Substitutions in a minibinder against an HTH cro/C1-type domain-containing protein

The target is an HTH cro/C1-type domain-containing protein.

Target sequence: MTDLSLKIGQLIRVKRVEKKLTQEKLSLQCGIDRSYMGRIERGEVNITVEKLYEIAMELEVKVQELLP

Starting binder sequence: NNPFAGLSPEEKEKEEKKVKYYMIFVDDMADELEENGDIKKKDAEKLEKLIEQLAATEDLDIKRELIKKAMIILAKNPAISDKDREVIKEFFSQ

Structure prediction before any mutation:
Amino acid sequence: MTDLSLKIGQLIRVKRVEKKLTQEKLSLQCGIDRSYMGRIERGEVNITVEKLYEIAMELEVKVQELLP
Amino acid sequence: NNPFAGLSPEEKEKEEKKVKYYMIFVDDMADELEENGDIKKKDAEKLEKLIEQLAATEDLDIKRELIKKAMIILAKNPAISDKDREVIKEFFSQ
């Protein structure tokens, strides 16, 4: 796993908690399973740009807030 | 009236940031312990419920109580690192 994946995953977790969403709720809103969301947040996945934009949209943040 | 009515905006913001920090800590620790298989199913279910309750409340005093309950569960878990135990100790020192 890359350092970038770790930083993006950490930013997603921070913003999700700020928006008062559980990992389960965010995963449902994004149309992915909870296990995969967990891997994203732990930096275990090279997330696609398309998925990152979908997560940003569901979190109601600009995609730039999810990039280091 | 409210004993916190005298808090400056800066003091209130500081308390809110501390609560947010501990919410993120609890969320991260629960996820890590469950991923590694380092937590009993019943304790994982309790943490998950506490995290759901934290997401559902705005009241800082209620959030602190929920975090306290989560921290007690975490403190009893032998897989928690020394570094993370210091965060738990810091929480209870306040």

All structures and changes in binding described here are computed predictions, not measurements.

Q: What does p.Asp28Thr, in the first helix of the starting binder, do?

A: It is predicted to improve binding greatly. Asp28 lies against target Arg13 and forms a salt bridge with it, while Thr28 stays against that arginine and forms a hydrogen bond instead. A neutral hydroxyl may suit a spot already flanked by the binder's acidic Asp27 and Asp31, though the contacts alone do not explain so large a gain. This variant becomes the template, the design on which further substitutions are made.

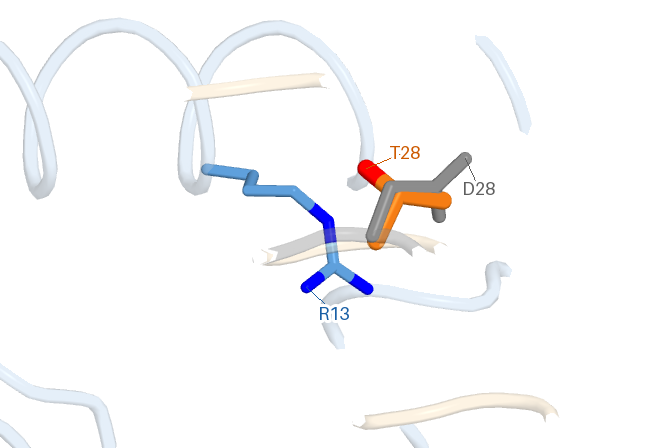
Close-up of p.Asp28Thr with target Arg13, showing the old side chain in gray, the new one in orange and the target residue in blue. Dashes in these pictures mark polar contacts in a single prediction; the discussion ignores those that don't recur across predictions.

Q: How does p.Met23Val, in the same helix, compare with the template?

A: The substitution is predicted to be neutral. Methionine and valine both rest against target Val17, so the shorter hydrophobic side chain appears sufficient for this contact. The template keeps Met23.

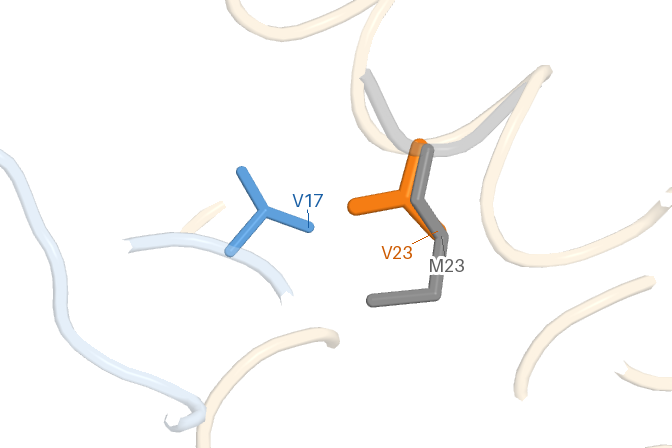
Close-up of p.Met23Val with target Val17.

Q: What happens with p.Asp31Gln, further along the first helix?

A: It is predicted to be very harmful. Asp31 sits against target Arg13 and Arg42 and forms salt bridges with them. Glutamine is longer and uncharged, and the variant cannot be placed on the target with confidence. Loss of the charge pairing is a likely cause, and Asp31 stays.

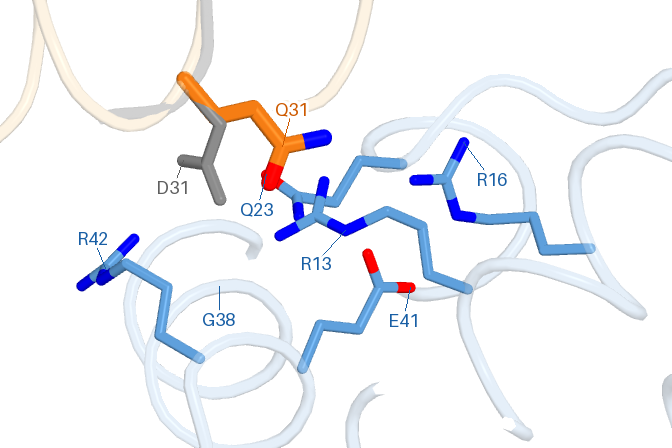
The p.Asp31Gln variant laid onto the template's pose, with target Arg13, Arg16, Gln23, Gly38, Glu41 and Arg42.

Q: What is the effect of p.Val87Ile, in the fourth helix?

A: This change is predicted to be harmless. Neither valine nor the slightly larger isoleucine keeps up any contact with the target, which probably explains why the extra carbon matters so little. Val87 is retained.

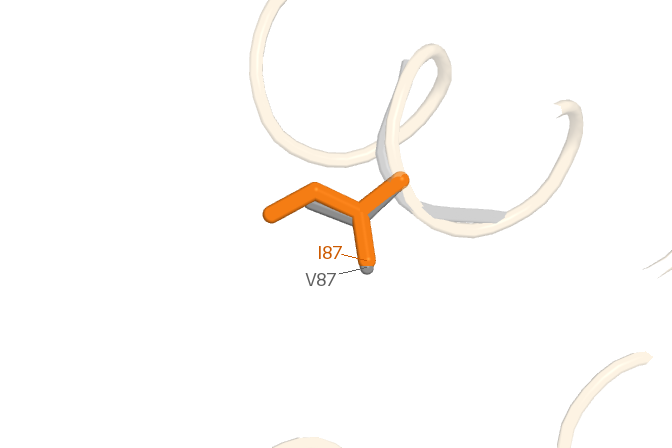
Close-up of p.Val87Ile, with no target residue near enough to be drawn.

Q: How does the binder fare with p.Asp27Trp, in the first helix?

A: The substitution is predicted to impair binding severely. Asp27 forms salt bridges with target Arg13 and Arg16 and touches Val17, although it also lies near the like charge of target Glu41. Tryptophan replaces the carboxylate with a bulky neutral ring system, and no reliable bound arrangement emerges. Either lost charge or added bulk could be responsible. The template is unchanged.

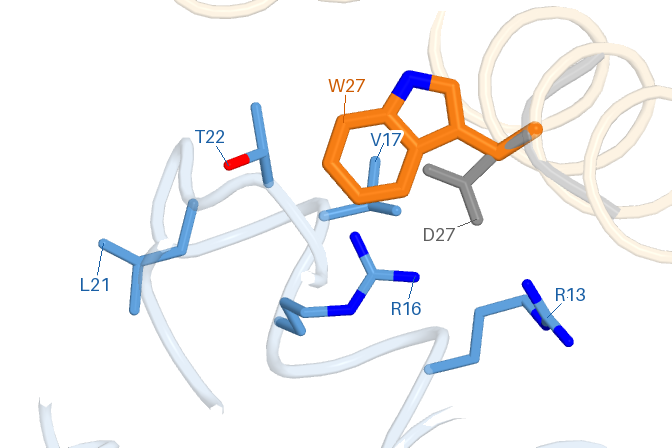
The p.Asp27Trp variant laid onto the template's pose, with target Arg13, Arg16, Val17, Leu21 and Thr22.

Q: What comes of p.Glu32Asp, also in the first helix?

A: Its effect is predicted to be neutral. Glu32 has no lasting contact with the target, and Asp32 only grazes target Arg42. The charge is preserved and the position seems peripheral, so the template keeps its glutamate.

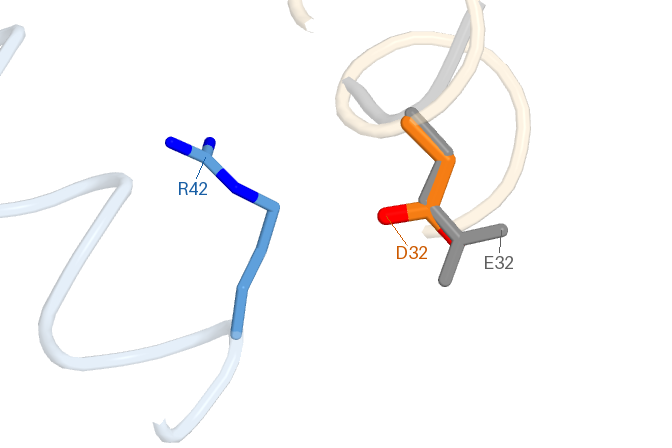
Close-up of p.Glu32Asp with target Arg42.

Q: What does a small side chain do at binder position 27, as in p.Asp27Ala?

A: It is predicted to be strongly deleterious. Alanine cannot pair with target Arg13 and Arg16 as aspartate does, and the variant has no convincing placement on the target. Since alanine adds no bulk, the missing carboxylate is the likelier explanation shared with tryptophan. Asp27 remains.

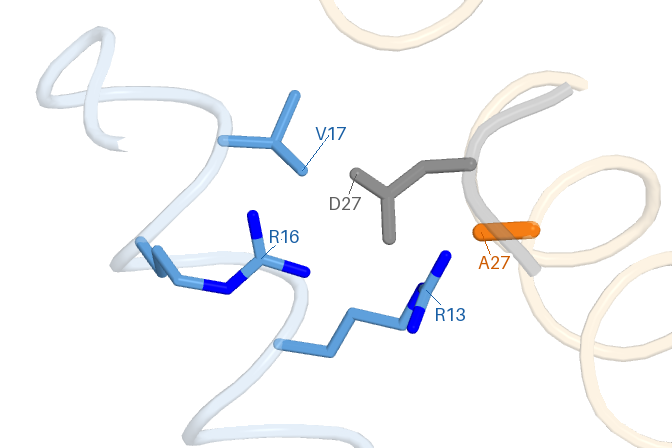
Close-up of p.Asp27Ala with target Arg13, Arg16 and Val17.

Q: And an aromatic side chain at binder position 31, p.Asp31Tyr?

A: This is predicted to impair binding greatly, and it is not carried forward. Tyrosine has no negative charge to offer target Arg13 and Arg42, and how the variant would dock is uncertain. Together with the glutamine result, this suggests that a neutral polar group cannot stand in for the compact acid.

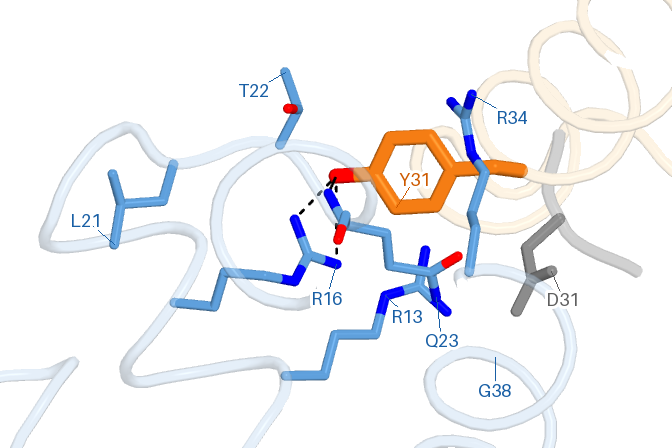
Close-up of p.Asp31Tyr with target Arg13, Arg16, Leu21, Thr22, Gln23, Arg34 and Gly38.

Q: What follows from reversing a charge in the second helix with p.Glu48Lys?

A: The reversal is predicted to be very harmful. Glu48 forms a salt bridge with target Arg34 while lying close to the like charge of target Glu24. Lys48 pairs with Glu24 and gives up Arg34. The salt bridges are apparently not interchangeable, perhaps because a positive charge is poorly suited to so arginine-rich a surface. Glu48 is kept.

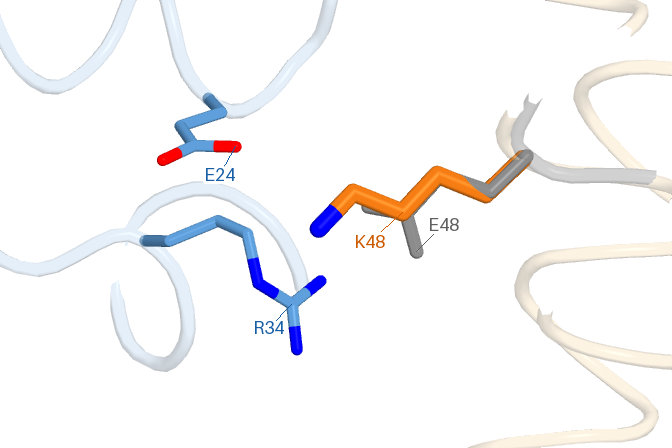
Close-up of p.Glu48Lys with target Glu24 and Arg34.

Q: Back in the first helix, how does p.Asp27His perform?

A: It is predicted to be highly deleterious, and the template stands. No dependable complex is obtained. Histidine can form hydrogen bonds but is mostly neutral, so it probably cannot reproduce the attraction of aspartate for target Arg13 and Arg16.

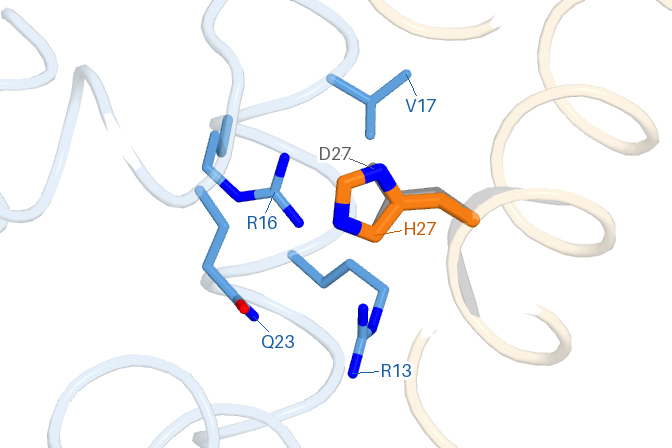
The p.Asp27His variant laid onto the template's pose, with target Arg13, Arg16, Val17 and Gln23.

Q: What about p.Asp27Phe at the same position?

A: Phenylalanine is predicted to impair binding sharply. Its ring might in principle suit target Val17, but the variant's position on the target is unresolved. Small, polar and aromatic replacements all fare badly here, which points to the salt bridges with target Arg13 and Arg16 as the important feature. Asp27 stays.

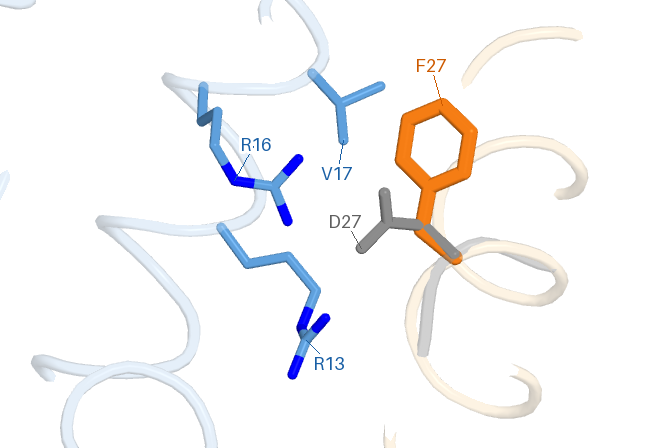
The p.Asp27Phe variant laid onto the template's pose, with target Arg13, Arg16 and Val17.

Q: What does p.Lys20Leu, earlier in the binder's first helix, do?

A: It is predicted to be beneficial. The binder's Lys20 lies against target Glu18 and forms a salt bridge with it. Leu20 loses that charge pairing but still touches Glu18 and also reaches target Val17. Added hydrophobic packing, next to that of binder Met23 and Ile24, plausibly outweighs an exposed salt bridge. This variant, carrying Leu20 and Thr28, becomes the template.

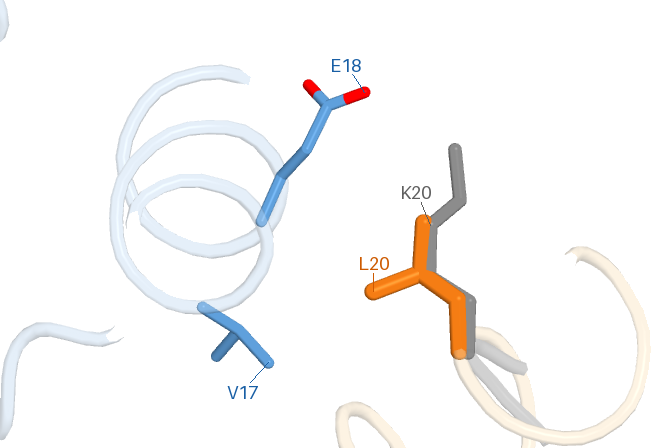
Close-up of p.Lys20Leu with target Val17 and Glu18.

Q: How does p.Ala55Asp, in the second helix, turn out?

A: The substitution is predicted to be very harmful. Ala55 nestles against target Lys20, and although an acid might be expected to pair with that lysine, the variant yields no trustworthy bound structure. The contacts do not settle why; one possibility is that a carboxylate is costly to shield from water in this spot. Ala55 is retained.

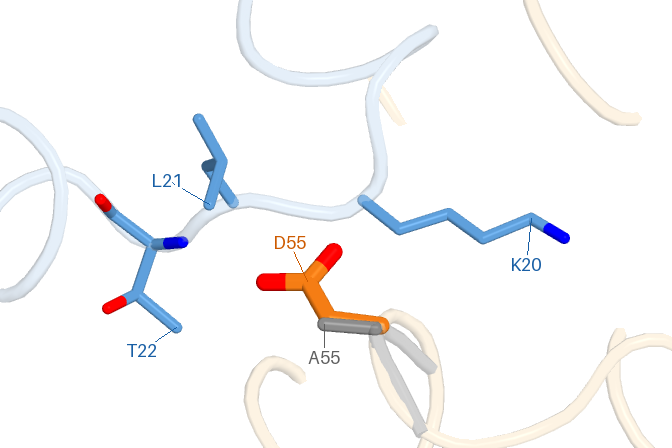
The p.Ala55Asp variant laid onto the template's pose, with target Lys20, Leu21 and Thr22.

Q: And p.Ala55Leu at the same site?

A: Leucine is predicted to be harmless. It keeps the contact with target Lys20 and extends to Val17, Leu21 and Thr22, while binder Asp31 comes close to the like charge of target Glu41. That repulsion may offset the broader packing. Because a larger side chain fits, aspartate's difficulty seems to be charge or polarity more than size. The template keeps alanine.

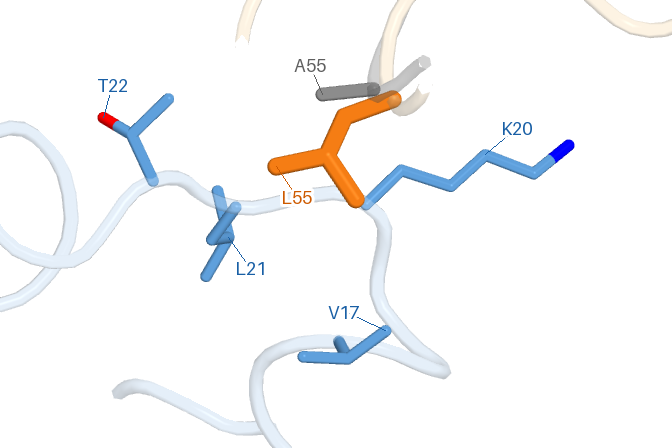
Close-up of p.Ala55Leu with target Val17, Lys20, Leu21 and Thr22.

Q: What is the result of p.Lys63Leu, in the third helix?

A: It is predicted to be helpful. Lys63 makes no consistent target contact, and Leu63 merely brushes target Lys20, but other contacts with that lysine shift. Binder Met23 now packs against it, and Leu54 and Thr57 form backbone hydrogen bonds with it, while its salt bridge with binder Glu58 is lost. Removing a nearby positive charge may let the target lysine settle against the binder. Leu63 joins the template.

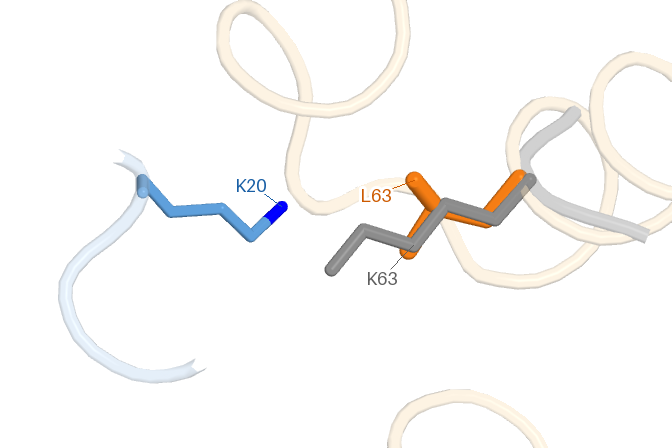
Close-up of p.Lys63Leu with target Lys20.

Q: What does p.Ile24Val do in the first helix?

A: It is predicted to be neutral. Both side chains lie against target Val14 and Val17, suggesting that either branched hydrophobic residue covers this patch adequately. Ile24 stays.

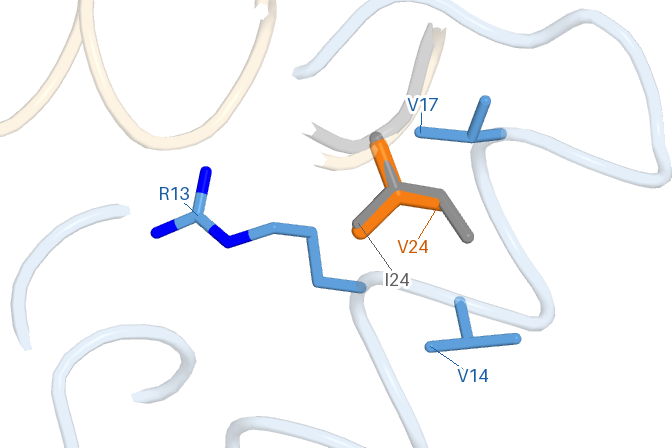
Close-up of p.Ile24Val with target Arg13, Val14 and Val17.

The best design overall combines p.Lys20Leu, p.Asp28Thr and p.Lys63Leu. It has a confidently modelled interface and is predicted to bind far better than the starting binder.

Final sequence: NNPFAGLSPEEKEKEEKKVLYYMIFVDTMADELEENGDIKKKDAEKLEKLIEQLAATEDLDILRELIKKAMIILAKNPAISDKDREVIKEFFSQ

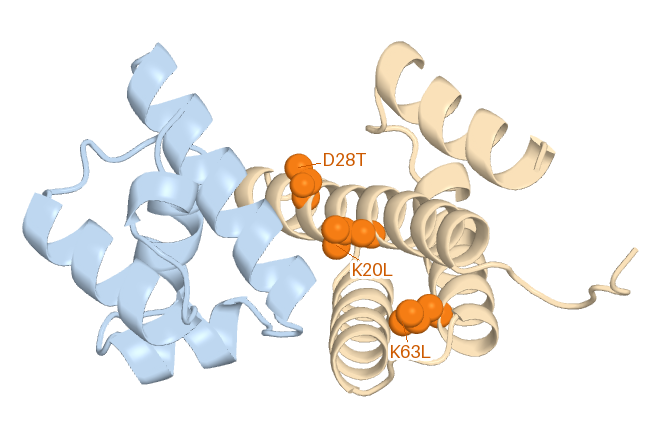
The whole final complex, with the target in pale blue, the binder in pale orange and the side chains that differ from the start as orange spheres.

Q: What does this target want from a binder?

A: The predictions favor acidic side chains facing its arginines: binder Asp27 with target Arg13 and Arg16, Asp31 with Arg13 and Arg42, and Glu48 with Arg34. Binder Glu35 also pairs with target Arg42, though no variant tests it. Not every salt bridge is worth keeping, since threonine is favored over aspartate at binder position 28.

They also favor hydrophobic side chains at binder positions 20, 23 and 24 around target Val17, with valine tolerated at 23 or 24. Near target Lys20, they favor alanine or leucine at binder position 55 and leucine over lysine at 63. The changes to avoid, as modelled, are removing the carboxylate at 27 or 31, reversing the charge at 48 and placing aspartate at 55.